Mutating a minibinder against riboflavin synthase

The most distinctive residue of this site on bacterial riboflavin synthase is a tyrosine, which offers both a ring to pack against and a hydroxyl to hydrogen-bond with. Around it lies a surface made mostly of strands, mixing hydrophobic and charged side chains. All structures and binding effects described here came from modeling, and none was tested experimentally.

The target sequence: MDKIFTGVVQGTALILKIEENNDHLIHIVQFPEELLTGLAIGDSVSYNGCCLTVAAIDNSHVGFYLFTDTLLKTALGRLAAGDKVNIERVAA

The starting 65-residue binder: NPPPGPEREYDAFALQPDGSRIRVRLYAPPEDVDRREVFAELRRRLEELAEEEGVDDYMVLYRIR

Co-folded model of the target and the binder:
Amino acid sequence: MDKIFTGVVQGTALILKIEENNDHLIHIVQFPEELLTGLAIGDSVSYNGCCLTVAAIDNSHVGFYLFTDTLLKTALGRLAAGDKVNIERVAA
Amino acid sequence: NPPPGPEREYDAFALQPDGSRIRVRLYAPPEDVDRREVFAELRRRLEELAEEEGVDDYMVLYRIR
């Protein structure tokens, strides 16, 4: 019988790059190893308390779209490359 | 055989360090298709196109419209 573990994993991640486009930002964020296990494209994570969807995973680099409505409702638009963010997610 | 439903647009982008993008798009029915299979096909087509364009340093981003 397989063991199934469910829990909340949290930690900090480093913003490596922010790409600006007309109607969104893209954050490329370096996740620590403990936040990467079982992470998949399409998963929801808490990103400084804002629910974002994982749009990219390349080794430890995780990408997120931040659309205009999110930027208007949150302080995420004030973040810059080199800033750290709090991440929370459910782990298998 | 279920009737065709409205298709979802799935995009993949090869985002290069200078911000340039190569784009590939697929349309697939929403509930009868494993999204992981769509993403895998998008990645395969994108990697082929990036090779044709001589692009070798990029990150793949996905979007469902």
């Amino acid at each position: 019988m397989d063991k199934i573990f469910t829990g909340v994993v949290q930690g900090t991640a480093l913003i490596l790059k922010i790409e600006e486009n007309n109607d969104h930002l893209i954050h490329i964020v370096q996740f620590p190893e403990e936040l990467l296990t079982g992470l998949a494209i399409g998963d929801s994570v808490s990103y400084n308390g804002c629910c974002l969807t994982v749009a990219a995973i390349d080794n430890s680099h995780v990408g997120f779209y931040l659309f205009t409505d999110t930027l208007l409702k949150t302080a995420l638009g004030r973040l810059a490359a080199g800033d750290k963010v709090n991440i929370e997610r459910v782990a298998a | 055989n279920p009737p065709p439903g409205p298709e979802r647009e799935y995009d993949a982008f090869a985002l290069q360090p200078d911000g340039s993008r190569i784009r590939v798009r697929l349309y697939a029915p929403p509930e009868d298709v494993d999204r992981r299979e769509v993403f895998a096909e998008l990645r395969r087509r994108l990697e082929e196109l990036a090779e044709e364009e001589g692009v070798d340093d990029y990150m793949v981003l996905y979007r469902i419209r």

In the starting model, the binder's third strand lay against the site, from M59 near target I28 to R63 near that tyrosine, target Y65. Each mutant was made from the best design so far, called the template, and compared with it. Mutations always refer to the binder.

1. The L15D mutant was predicted to underperform the template by a wide margin. L15, on the binder's first strand, had only grazed target E19 and I26, yet with aspartate there the complex could not be modeled with confidence. A carboxylate beside a glutamate and an isoleucine would plausibly meet repulsion on one side and poor solvation on the other.

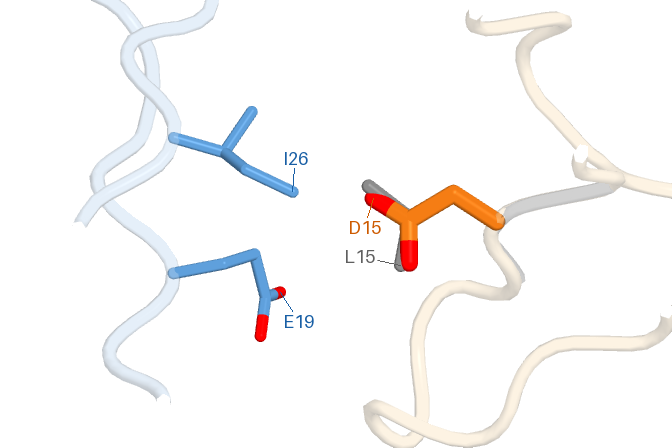
L15D laid onto the template's pose near target E19 and I26, with the old side chain gray, the new one orange and target residues blue. Here and below, any dashes link polar atoms that lie close in one sampled model; only those that persist from model to model count as bonds in the text.

2. For the mutant combining G19L, L61I and R63K, the prediction was weaker binding. G19, on the second strand, had just brushed target E19, while L61 had packed against target I26 and Y65, and R63 against target Y65 and F67. No reliable pose emerged. The third-strand mutations look conservative, but isoleucine branches closer to the backbone and lysine lacks arginine's flat guanidinium. Any of the three could have been responsible.

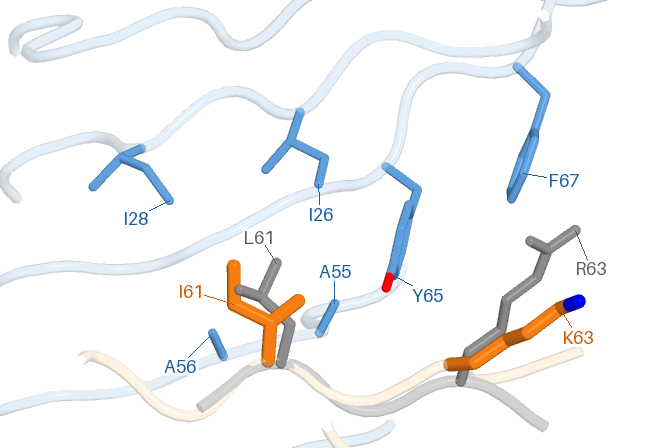
L61I and R63K with target I26, I28, A55, A56, Y65 and F67.

3. Following R35V and M59H, the binder was expected to bind much more weakly. R35, on the first helix, had made only glancing contact with target G42, whereas M59 had nestled among target I28, A56, D58, H61 and V62. The mutant's placement was uncertain. A polar imidazole may suit that partly hydrophobic patch less well than methionine, but the loss of the arginine could equally have been the cause.

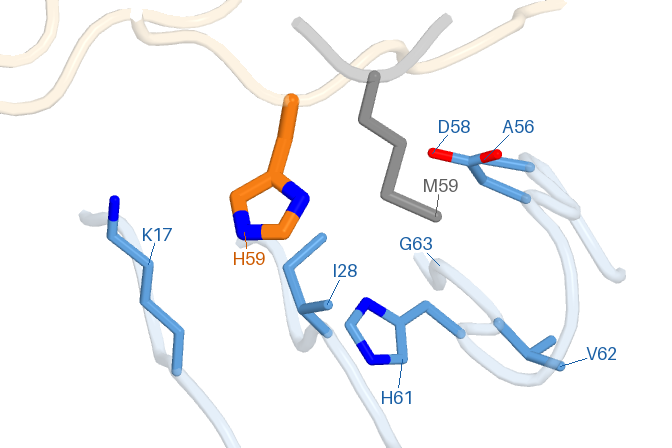
M59H with target K17, I28, A56, D58, H61, V62 and G63.

4. M59T with R63F fell far short of the template in predicted binding. These mutations altered both ends of the third strand's contact surface, and the model found no convincing way to dock the binder. Threonine is probably too short to cover target I28 and its neighbors as methionine had, and a rigid phenyl ring may not follow arginine's path along target Y65 and F67. Their effects could not be separated.

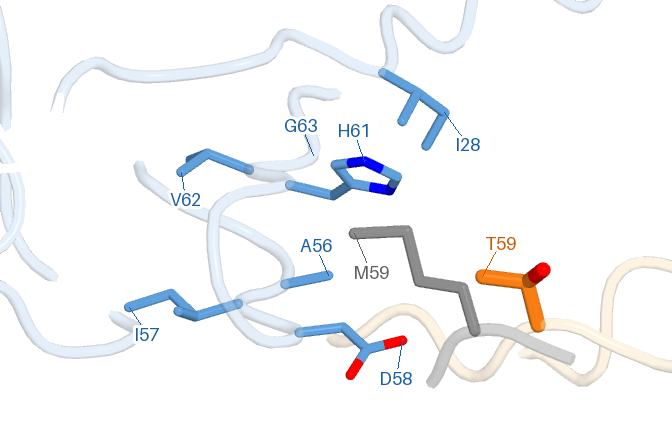
M59T with target I28, A56, I57, D58, H61, V62 and G63.

5. With the E7Y mutant, computed binding was about the same. This loop position had no persistent contact with the target as either glutamate or tyrosine, so the new ring apparently had nothing to pack against. The mutation was not kept.

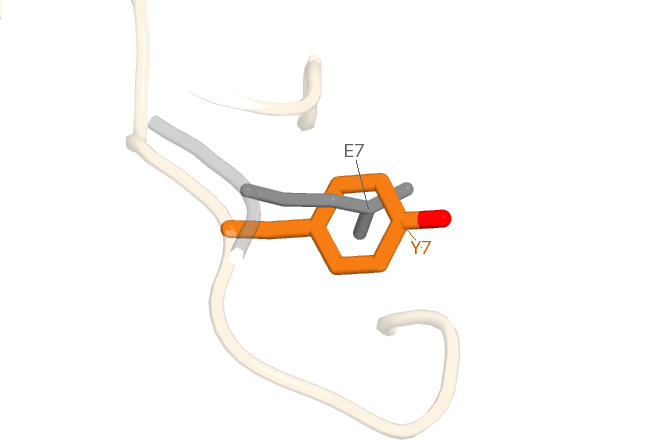
E7Y, with no target residue close enough to be drawn.

6. After R35M alone, predicted binding was much weaker. The arginine's marginal contact with target G42 does not explain why the mutant no longer had a well-defined pose. Its positive charge may have mattered, since target D43 is next in the chain. The result also suggested that losing R35 could have been enough to account for mutant 3.

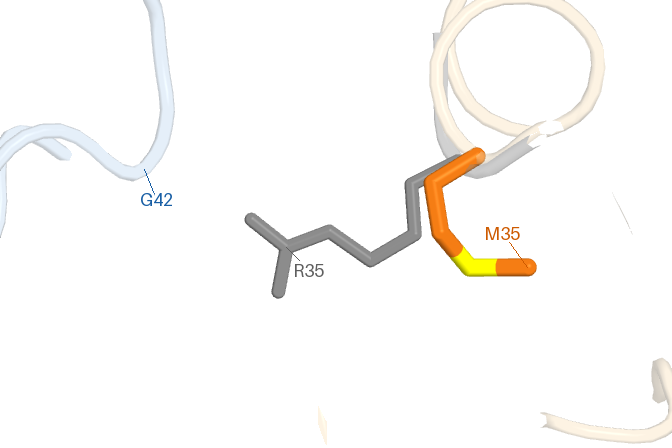
R35M laid onto the template's pose beside target G42.

7. R65M roughly matched the template in predicted binding. Neither arginine nor methionine at the binder's last position held a steady contact with the target, which is consistent with the charge being dispensable there. The starting design remained the template.

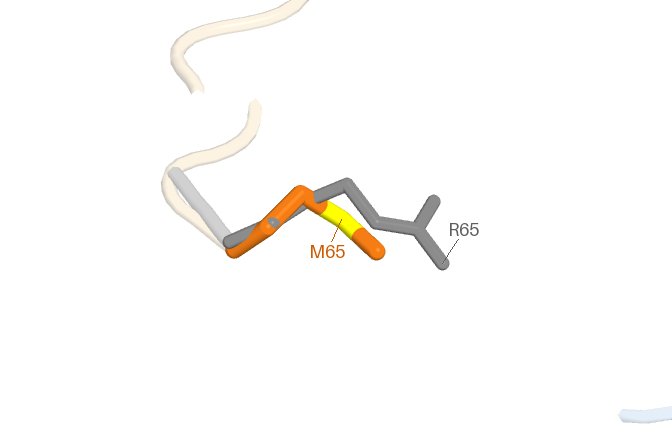
R65M, with no target residue near enough to appear.

8. For Y62L together with R63F, the modeled outcome was far poorer binding. Y62 had packed its ring against target I41, in a loop, while its backbone hydrogen-bonded to the backbone of target A55. The mutant could not be placed with any certainty. Leucine can in principle keep that bond, so altered side-chain packing seemed the likelier problem, whether at target I41 or where R63 had met target Y65 and F67.

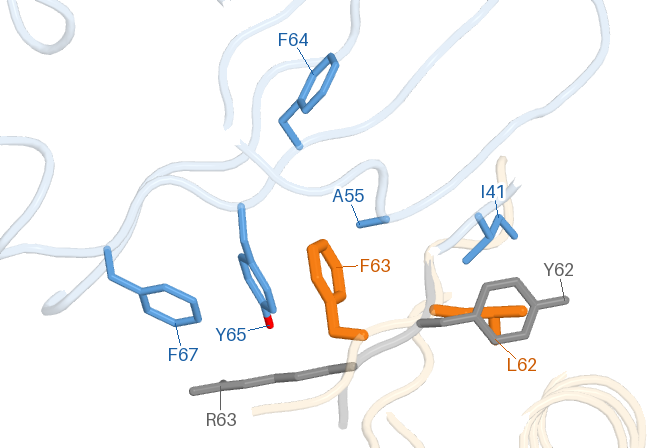
Y62L and R63F with target I41, A55, F64, Y65 and F67.

9. Following L15N, M59N and R63Y, the binder was predicted to bind far more weakly. No dependable complex was obtained. Two hydrophobic side chains, lying near target I26 and I28 respectively, had become short polar amides, and the arginine along target Y65 and F67 had again become a ring. Lost hydrophobic packing is a reasonable inference, though it cannot be assigned to one position.

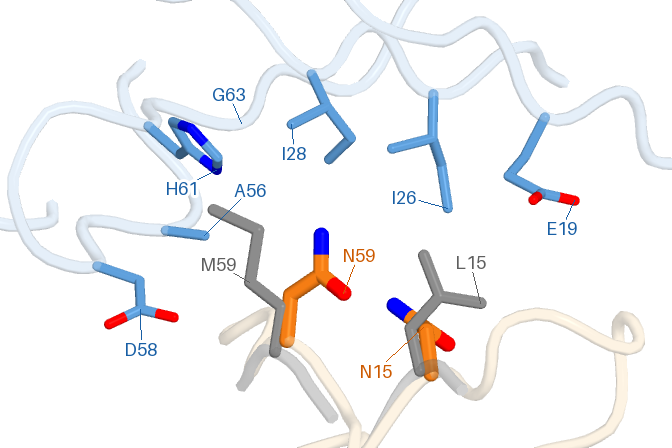
M59N and L15N laid onto the template's pose with target E19, I26, I28, A56, D58, H61 and G63.

10. F13E with P17G was predicted to outperform the template. On the first strand, F13 had hardly reached target Y65, but E13 both packed against it and formed a hydrogen bond, as a carboxylate readily does with a tyrosine hydroxyl. In the following loop, G17 preserved proline's backbone hydrogen bond to target K17, while binder R21 lost its bond to target H24. The glutamate offers the more visible explanation, although glycine's flexibility may also have helped. Both mutations were carried forward.

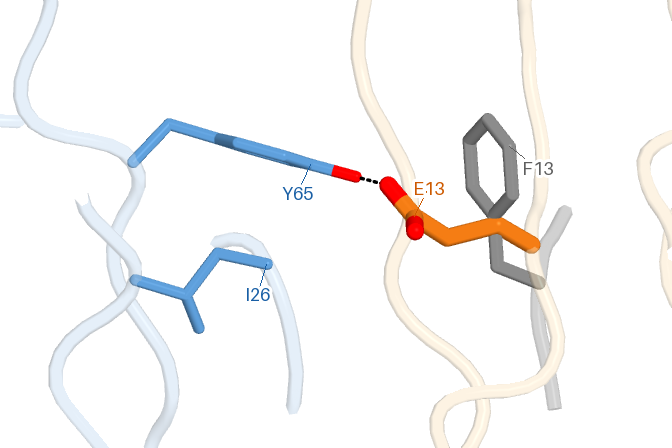
F13E with target I26 and Y65.

11. In the case of F39T and L61Y, expected binding was much worse. F39, on the first helix, had rested against target I41, and L61 against target I26 and Y65. The model could not settle on an arrangement for the mutant. Threonine offers the isoleucine a less hydrophobic partner, and tyrosine may be too bulky for the leucine's place in the middle of the interface. Either could have dominated.

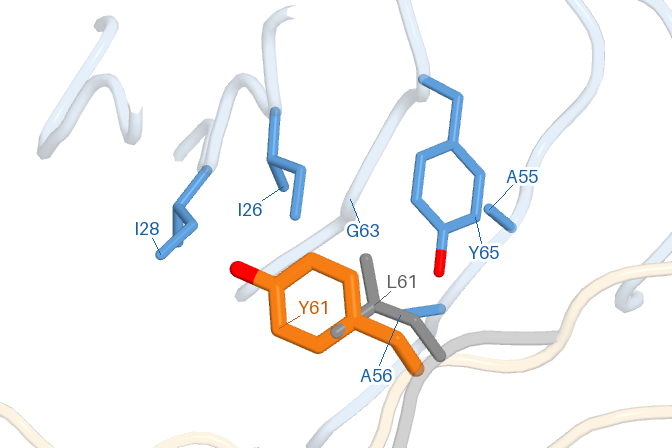
L61Y with target I26, I28, A55, A56, G63 and Y65.

12. After E13D, L15I and V60A, predicted binding dropped sharply. D13 still hydrogen-bonded to target Y65 but no longer packed against it. L15 had been packing on target E19 and I26 in this template, whereas I15 made no lasting contact. Position 60, on the third strand, only skimmed target A55 and A56 as either valine or alanine. The shorter reach of aspartate and isoleucine would fit these losses, though the smaller alanine might also have loosened the binder's own fold.

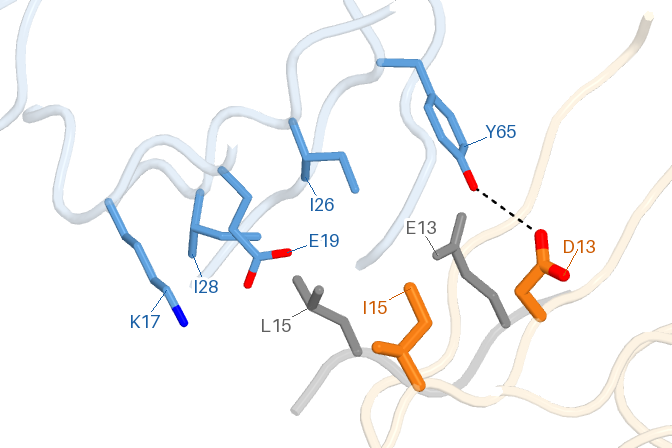
L15I and E13D with target K17, E19, I26, I28 and Y65.

13. M59Y, on its own, surpassed the template in predicted binding. The tyrosine kept methionine's packing against target I28, D58 and H61, gave up target A56, and added a hydrogen bond to target H61. Elsewhere, binder L61 picked up target A56 and binder L15 reached target K17, while E13 stopped packing on target Y65. A broad ring with a polar tip seemed well suited to a patch that is hydrophobic in one part and polar in another. This mutant became the template.

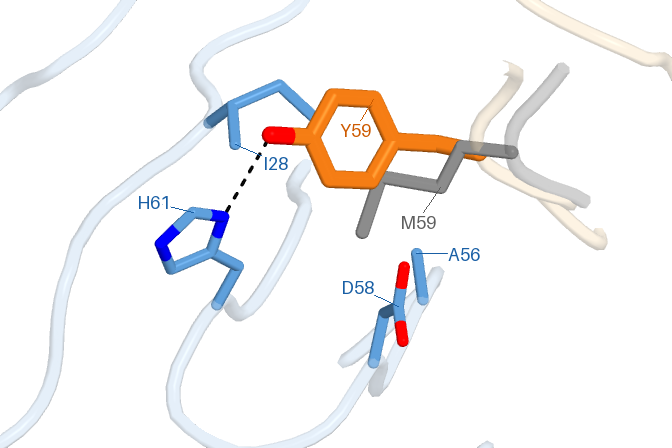
M59Y with target I28, A56, D58 and H61.

14. For the mutant carrying R21T, F39V and R65M, the prediction was stronger binding. Position 21, on the second strand, had no stable contact before or after. V39 packed on target I41 as phenylalanine had, and M65 lightly touched target G42 and T53. The larger changes lay elsewhere: binder R35 now packed on target G42 and formed a salt bridge with target D43, and binder I64 met target I41, although L15 lost target K17 and I28. The smaller valine may have let the helix settle closer, but it was never tested alone, and R65M had been neutral in an earlier template. All three were carried forward.

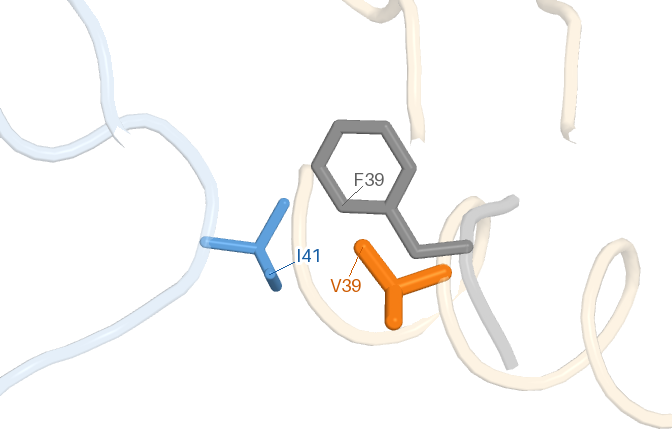
F39V with target I41.

15. Following R35S and Y62M, the binder was computed to bind much more weakly. R35 had packed on target G42, hydrogen-bonded to its backbone and paired with target D43, and serine kept none of this. M62, by contrast, retained both the packing on target I41 and the backbone bond to target A55. The contacts therefore pointed toward the lost arginine, in keeping with mutant 6, without excluding a cost from removing the ring.

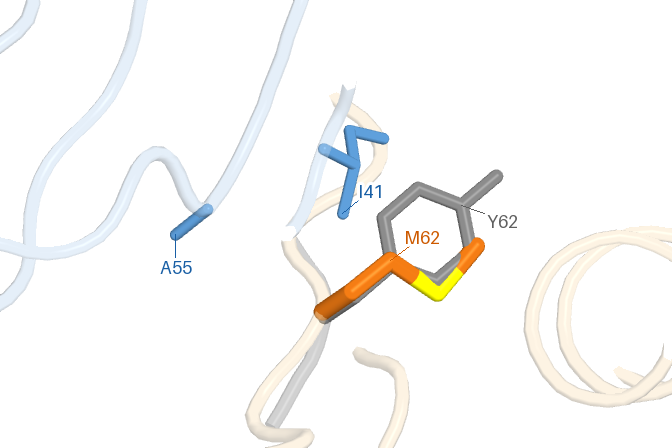
Y62M with target I41 and A55.

16. The combination of Y59R, V60E and R63M ranked far below the template in predicted binding. It removed the ring that lay against target I28, D58 and H61, put a charge close to target A55 and A56, and replaced the arginine along target Y65 and F67. The binding mode became unclear. Charged side chains probably sit poorly on this largely nonpolar stretch, even with target D58 available to an arginine, but no single mutation could be blamed.

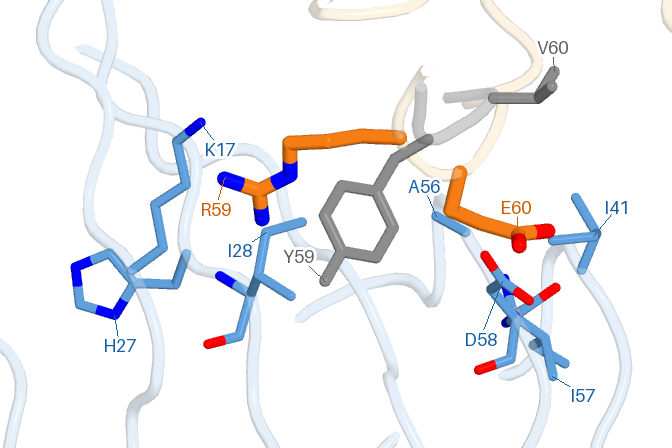
Y59R and V60E laid onto the template's pose with target K17, H27, I28, I41, A56, I57 and D58.

17. With Y59F, modeled binding was essentially unchanged. Phenylalanine lost the hydrogen bond to target H61 but still packed on it and on target I28 and D58, and it also reached target A56 and G63. Binder M65 gained packing on target T53, while G17 lost its backbone bond to target K17. The ring, more than the hydroxyl, thus appeared to account for the gain from M59Y. The template kept its tyrosine.

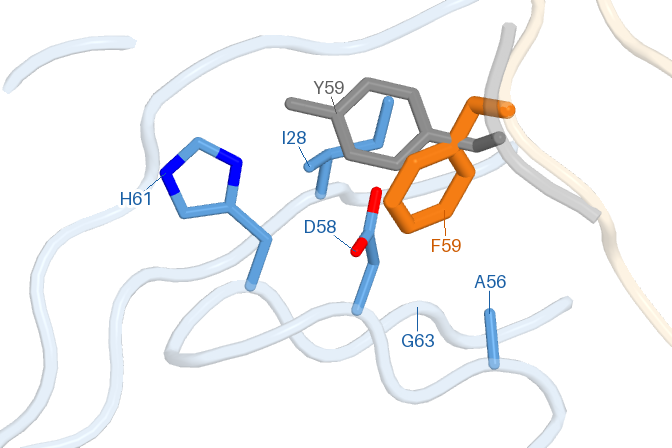
Y59F with target I28, A56, D58, H61 and G63.

18. After R35M, Y62Q and R63L, expected binding was far weaker. The mutations took away the partner of target G42 and D43, the ring against target I41, and the long side chain beside target Y65 and F67. The resulting pose was too uncertain to interpret. R35M had been damaging by itself in an earlier template, so the result said little about the other two.

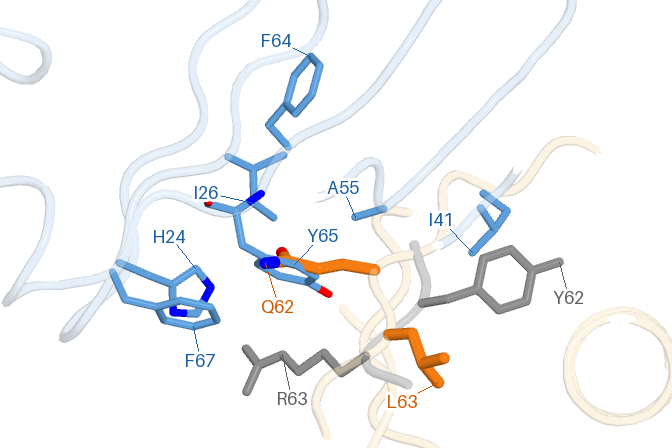
Y62Q and R63L laid onto the template's pose with target H24, I26, I41, A55, F64, Y65 and F67.

The best design overall was mutant 14, carrying F13E, P17G, R21T, F39V, M59Y and R65M. Its interface was modeled with confidence, and it was predicted to bind far better than the starting design.

Its sequence: NPPPGPEREYDAEALQGDGSTIRVRLYAPPEDVDRREVVAELRRRLEELAEEEGVDDYYVLYRIM

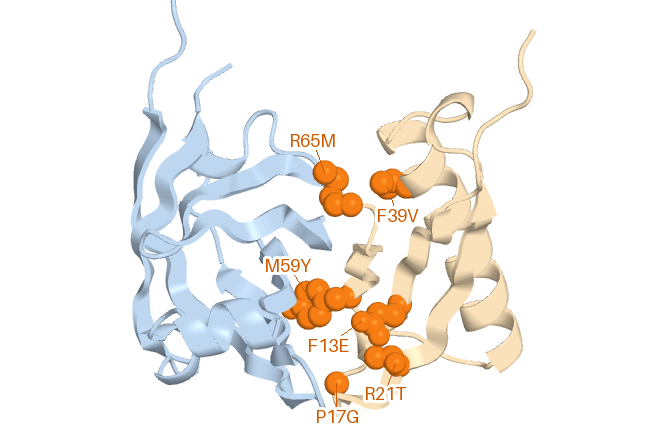
The final complex, with the target pale blue, the binder pale orange and the side chains that differ from the start shown as orange spheres.

Taken together, the predictions favored a binder whose third strand pairs with the backbone of target A55 through position 62 and packs on either side. They favored an aromatic ring, tyrosine or phenylalanine, at binder position 59 against target I28, D58 and H61. L61 covered target I26, A56 and Y65, and R63 lay along target Y65 and F67. Every mutant altering binder position 61, 62 or 63 fared worse, though always with other mutations present, so keeping those residues is prudent rather than proven necessary.

Around that strand, the models favored arginine at binder position 35 for target G42 and D43, and hydrophobic contact with target I41 from V39, Y62 and I64. On the first strand they favored leucine at 15 against target E19 and I26 and, more tentatively, glutamate at 13 for target Y65, with the backbone at 16 and 17 bonding to target K17. The clearest things to avoid were aspartate at binder position 15 and removal of R35, both costly even where the original contact looked slight. Small polar or charged side chains at 59 appeared only in poorer mutants, and single mutations at 7 and 65 made little predicted difference.